# Designing a minibinder for a bacterial DUF2442 domain-containing protein

Target, a bacterial DUF2442 domain-containing protein (possibly a single domain of it): MNEILRITSVTWVGGHRLSLRFSDGTSKVVDVWPLLNGPVFEPLREEAYFSRGTLDSVCGTVVWPNGADFAPEALKSLAAETASAT

Starting binder: SYAALVRGFNGLIKEKKKELKKLIKKADKAREENDEKAKKKVKKKLEKLRDEIKNILSEAEAVGHPVMDGIINQLRDLIRRVEEQIDYLN

Predicted complex (target, then binder):
Amino acid sequence: MNEILRITSVTWVGGHRLSLRFSDGTSKVVDVWPLLNGPVFEPLREEAYFSRGTLDSVCGTVVWPNGADFAPEALKSLAAETASAT
Amino acid sequence: SYAALVRGFNGLIKEKKKELKKLIKKADKAREENDEKAKKKVKKKLEKLRDEIKNILSEAEAVGHPVMDGIINQLRDLIRRVEEQIDYLN
């Protein structure tokens, strides 16, 4: 089966971080802050607005009310924000 | 002003994202039904959409100012997403 990389689950986990599940079976927590550049992304710097991101299952990515979204590959390329200090 | 220019590009990007979503729905339906005629029709529309976005990207790049970096990145990402849909229909 030819699959396009899609985000299948999105959970806001505080700050500007998302817990993501991808269609290839992987999951990770990412800090999206490095991508929040430019006028369309500026509102996402405010945590209350960032928390309003929702999964668009048709497009296979997270979208915000102002139309901002990211390619799944861009989110997957971000460094995992796992708690490595235990 | 750069602010008005940025608003214009963001409006175009929003419209192209809506069009892509509509075409993804049609592509998914055509694949589920194994409708080769519908697949070809959607593929042509995706190719037109890709070309339209490439033209917008060229305009954004021609501005030549760092304020456009976010717009340029969004347009490049959008082109990749459209091209993936075209390939998925093959």
């Amino acid at each position: 089966m030819n699959e396009i990389l899609r985000i299948t689950s999105v959970t806001w986990v505080g700050g500007h971080r998302l817990s993501l599940r991808f269609s290839d079976g992987t999951s990770k927590v990412v800090d999206v802050w490095p991508l929040l550049n430019g006028p369309v992304f500026e509102p996402l710097r405010e945590e209350a607005y960032f928390s309003r991101g929702t999964l668009d299952s048709v497009c296979g990515t997270v979208v915000w009310p102002n139309g901002a979204d990211f390619a799944p590959e861009a989110l997957k390329s971000l460094a995992a924000e796992t708690a490595s200090a235990t | 002003s750069y602010a008005a220019l940025v608003r214009g590009f963001n409006g175009l990007i929003k419209e192209k994202k809506k069009e892509l979503k509509k075409l993804i729905k049609k592509a998914d339906k055509a694949r589920e039904e194994n409708d080769e005629k519908a697949k070809k029709k959607v593929k042509k529309k995706l190719e037109k959409l890709r070309d339209e976005i490439k033209n917008i990207l060229s305009e954004a790049e021609a501005v030549g100012h760092p304020v456009m970096d976010g717009i340029i990145n969004q347009l490049r990402d959008l082109i990749r997403r459209v091209e993936e849909q075209i390939d998925y229909l093959n």

All structures and outcomes here are computed rather than measured, with each effect inferred by comparing predicted interfaces.

## 1. K17M+E84L

Two charged binder residues, in helices 1 and 3, become hydrophobic. Their original contacts are unknown because the starting design has no reliable docked position. The variant is predicted to weaken binding. It also fails to dock convincingly, so contacts cannot explain the loss.

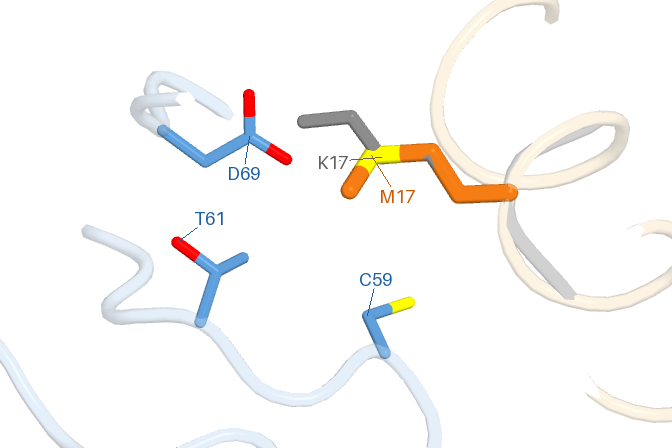
K17M near target C59, T61 and D69, with the old binder overlaid on the new pose (old side chain gray, new orange, target residues blue). Dashes in these pictures mark polar contacts in a single prediction; some don't hold up in repeat predictions, and the text doesn't count them.

## 2. R81E+E84N

This pair reverses one charge and removes another in binder helix 3, where neither residue has a known partner. Compared with the starting design, a weaker binder is expected. Placement remains uncertain, and the two effects cannot be separated.

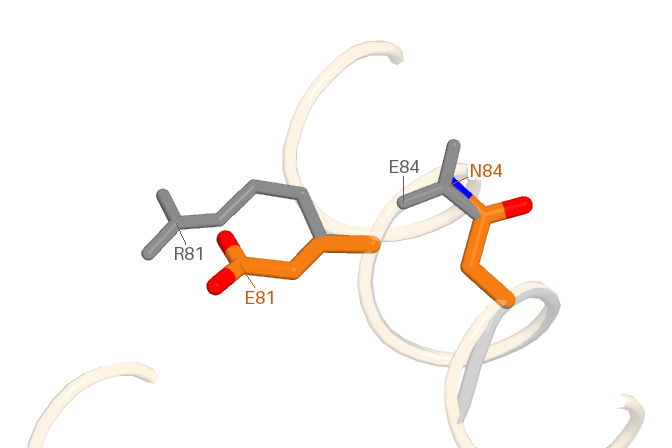
R81E+E84N, with the old binder overlaid on the new pose and no target residue close enough to show.

## 3. K14L+D77G

Binder K14 in helix 1 and D77 in helix 3 have no established contacts. Replacing them is predicted to weaken binding, and no dependable pose emerges. Glycine can destabilize a helix, but its role here is untested.

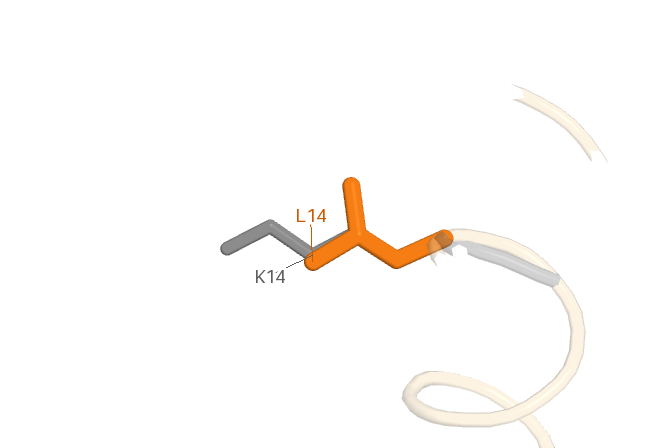
K14L, with the old binder overlaid on the new pose and no target residue within drawing range.

## 4. D77V

Binder D77, still without a known partner, changes alone to valine. This too is expected to be a weaker binder, with docking unresolved. Valine and glycine are both mediocre helix formers, which might account for the two results at this position.

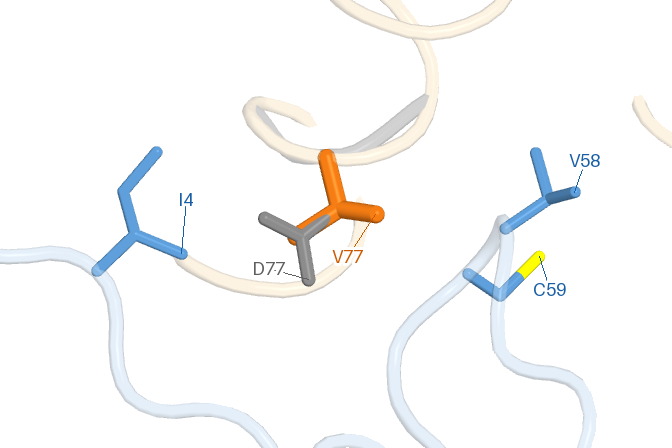
D77V near target I4, V58 and C59, with the old binder overlaid on the new pose.

## 5. K25L

Leucine replaces a helix 1 lysine whose contacts cannot be assigned. The mutation is predicted to strengthen binding, and the variant becomes the current lead. The binder now has a credible pose, with L25 against V58 in a target loop. A small hydrophobic contact plausibly helps an otherwise unsettled binder find its place.

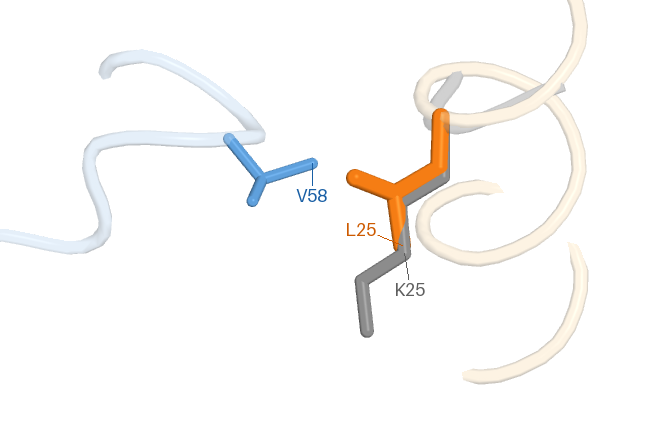
K25L beside target V58.

## 6. Q85F

Binder Q85, in helix 3, only grazes target I4. With phenylalanine there, the design is expected to be a much stronger binder, and it takes over as the current lead.

F85 rests against target I4 and R6, probably burying more nonpolar surface than glutamine can. The pose also shifts. Binder R31 gains a hydrogen bond to the target's N2 backbone and a salt bridge with E3, while binder R81 hydrogen-bonds to the target's L5 backbone. Binder V6, K17 and Q74 lose their packing against target P39, D69 and F41, respectively. The benefit may therefore come from the whole rearrangement toward the target's N-terminal loop.

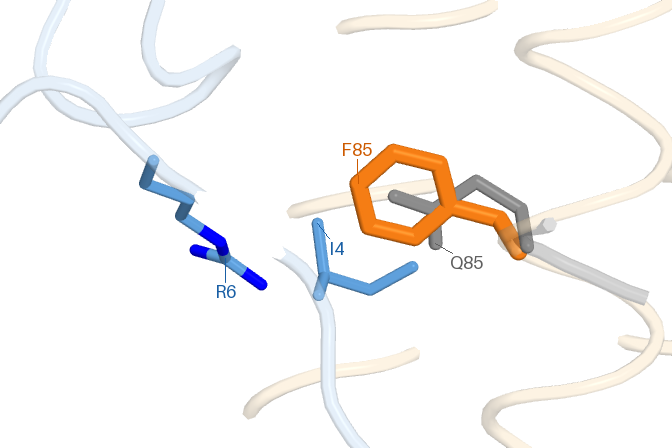
Q85F with target I4 and R6.

## 7. N10D+G70S

Neither binder N10 in helix 1 nor G70 in helix 3 touches the target consistently. Together, the mutations are predicted to strengthen binding, and both enter the current lead.

D10 brushes target V40, and S70 lightly touches target N37, G38, P39 and F41. Binder K17 and Q74 also recover their packing on target D69 and F41. Better seating at this end of the interface may explain the gain, though neither mutation can be credited alone.

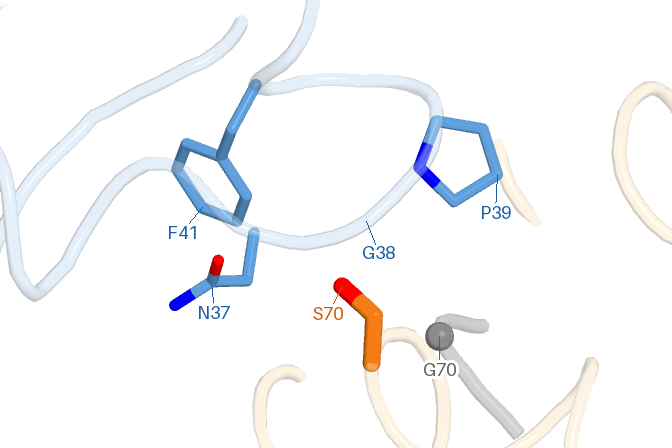
G70S beside target N37, G38, P39 and F41.

## 8. D87N

Binder D87, in helix 3, makes a backbone hydrogen bond to target N2. Swapping it for asparagine leaves predicted binding about the same, so the current lead stands. The bond persists, as expected for an interaction that does not need the side chain's charge.

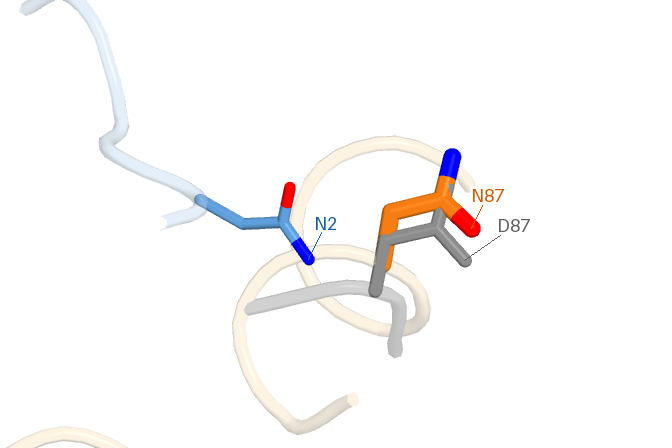
D87N next to target N2.

## 9. L25K

This mutation restores the original lysine where binder L25 meets target V58. No appreciable change in binding is predicted, and the current lead keeps leucine. K25 also packs against V58, presumably through its hydrocarbon stem. Leucine's earlier advantage seems to fade once other contacts hold the pose.

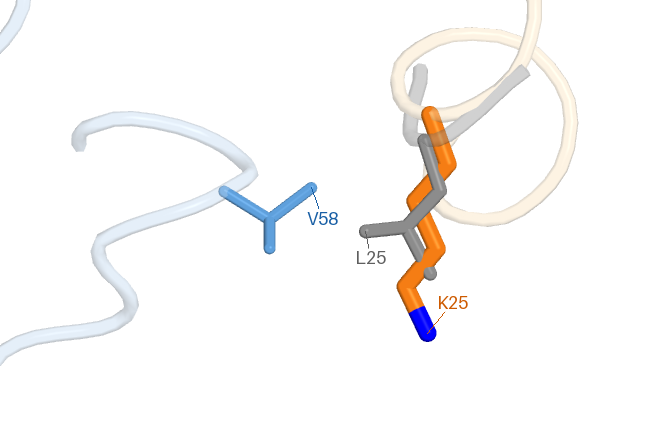
L25K against target V58.

## 10. K21N

Binder K21, in helix 1, lies against target D56, V58 and C59 and forms a salt bridge with D56. The asparagine variant is expected to be a far weaker binder and is dropped.

N21 makes only a hydrogen bond to D56. Lysine likely does two jobs here: its long stem covers the nonpolar patch, and its charged tip pairs with the aspartate. A short, neutral amide replaces neither.

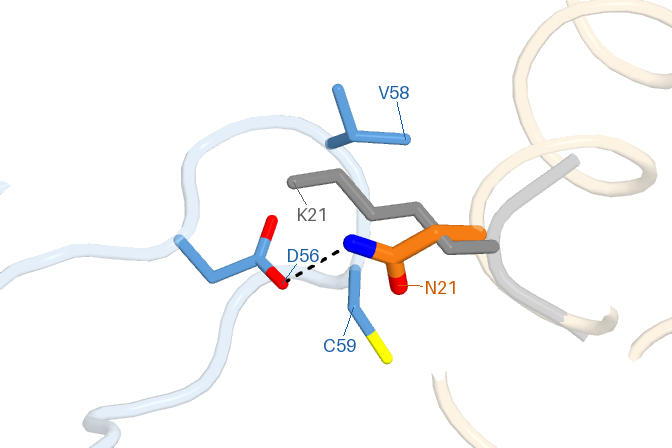
K21N with target D56, V58 and C59.

## 11. K45E+L46F

Binder K45 and L46 sit in helix 2 and have no stable target contacts. Predicted binding is essentially unchanged by the pair, which is not kept. The new residues also stay off the interface. Binder F85 loses its packing on target R6, apparently at little cost.

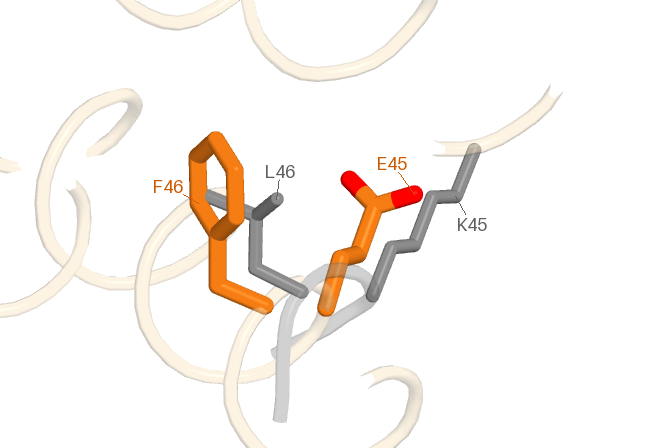
K45E+L46F, with no target residue near enough to draw.

## 12. L25F+R31W

Both mutations put aromatic rings on binder helix 1. L25 packs against target V58, while R31 bonds to the target's N2 backbone and pairs with E3. The combination is predicted to weaken binding sharply, leaving the current lead in place.

The variant no longer docks reliably. Tryptophan cannot reproduce arginine's salt bridge, and phenylalanine may crowd V58. Either or both could be responsible.

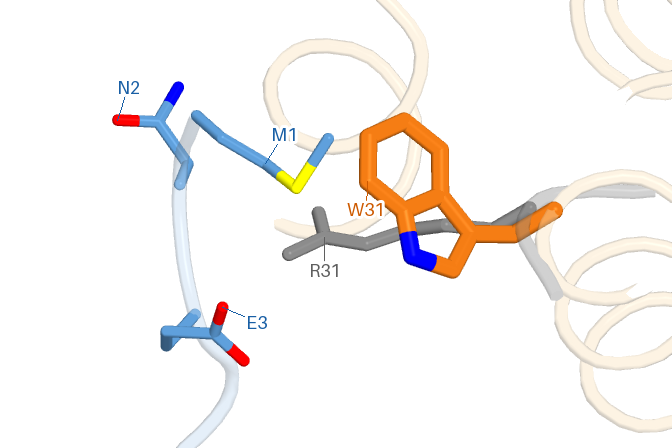
R31W near target M1, N2 and E3, with the variant overlaid on the earlier design's pose.

## 13. L25K+D87N

Two mutations already tested singly are combined, at binder positions touching target V58 and N2. The variant is expected to bind about as well as the current lead and is not adopted. Both the V58 packing and the backbone bond to N2 survive, consistent with the separate results.

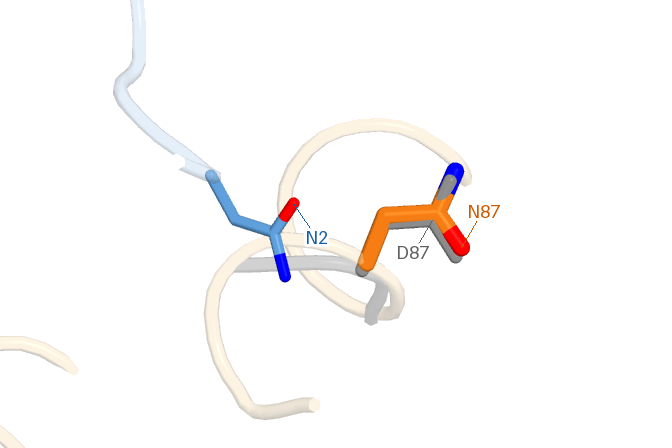
D87N beside target N2.

## 14. R7A+E84N

Binder R7, in helix 1, has no lasting target contact, while binder E84 sits near the like charge of target E73. The predicted effect on binding is negligible, so the current lead stays.

A7 remains out of contact, N84 skims target I4 and E73, and binder F85 loses its packing on target R6. The repulsion may be minor, or its relief may be offset by the other changes.

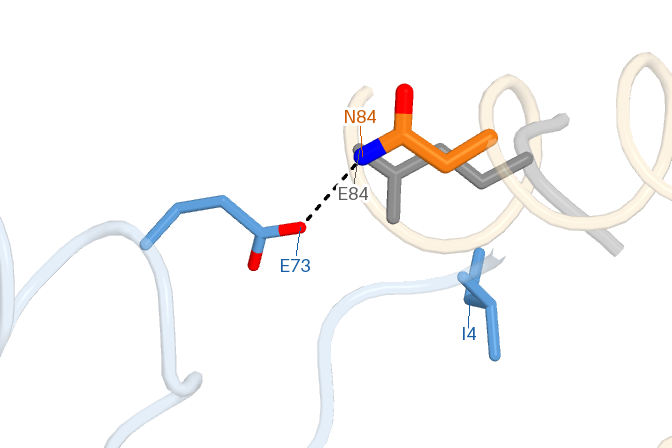
E84N near target I4 and E73.

## 15. E84N+F85M

Binder E84, close to target E73, changes together with F85, which covers target I4 and R6. Binding is predicted to stay roughly level, and neither mutation is retained.

N84 lightly touches I4 and E73, while M85 packs on I4 alone. Binder R81 gives up hydrogen bonds to the target's L5 and C59 backbones and packing on P72, gaining a salt bridge with D69 and packing on A71. Binder Y88 gains contact with target E3. These exchanges may balance out, and they suggest that position 85 need not be aromatic in this context.

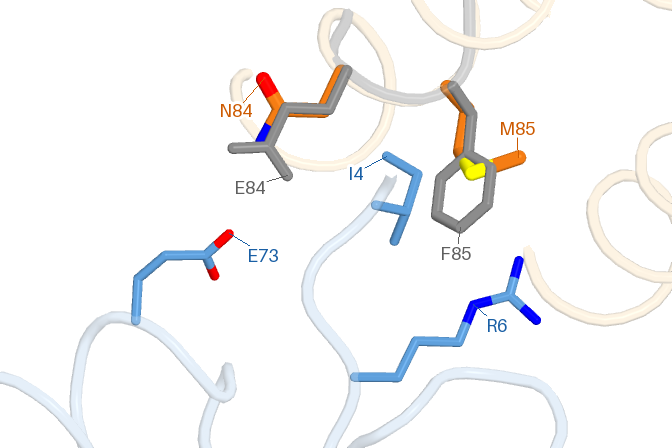
E84N+F85M with target I4, R6 and E73.

## 16. N55S

Binder N55, in helix 2, makes no regular contact with the target. Serine is expected to make little difference to binding, and the current lead is unchanged. S55 likewise has no target partner.

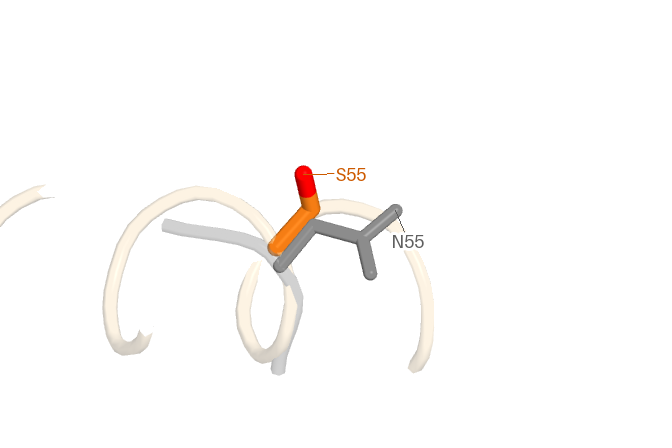
N55S, with no target residue close enough to show.

## The best design and what the target favors

The best design is variant 7, carrying N10D+K25L+G70S+Q85F. It has a confidently modelled interface and is expected to be a much stronger binder than the starting design.

Final binder: SYAALVRGFDGLIKEKKKELKKLILKADKAREENDEKAKKKVKKKLEKLRDEIKNILSEAEAVGHPVMDSIINQLRDLIRRVEEFIDYLN

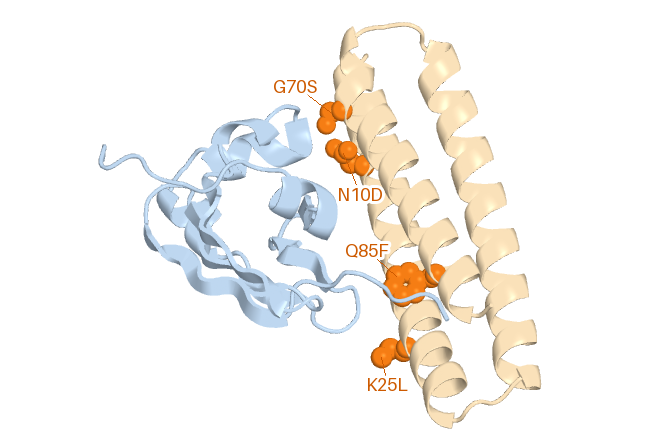
The final complex, with the target pale blue, the binder pale orange and side chains that differ from the start as orange spheres.

The predictions favor a binder that grips the target's N-terminal loop and its D56–C59 patch with helices 1 and 3. At the patch, binder position 21 wants a long, positive side chain. Binder I24 and L25 add nonpolar packing, although lysine also serves at 25 once the pose is established.

At the N-terminal loop, the predictions favor a sizeable hydrophobic residue at binder position 85 against target I4. Phenylalanine brings a large gain, and methionine is tolerated alongside E84N. Binder Y88 also covers I4, while binder R31 and D28 complement target E3 and R6.

Binder K17 and R81 pair with target D69 and E73, and binder V6 and Q74 pack on target P39 and F41, though none of these is tested alone. D10 and S70 are favored as a pair.

The predictions argue against a short, neutral residue at binder position 21 and against combining aromatics at 25 and 31. Valine at 77 is also disfavored, but only tested in the poorly docked starting design. The mutations tried in helix 2, and those neutralizing binder E84 or D87 in the docked design, offer no predicted gain.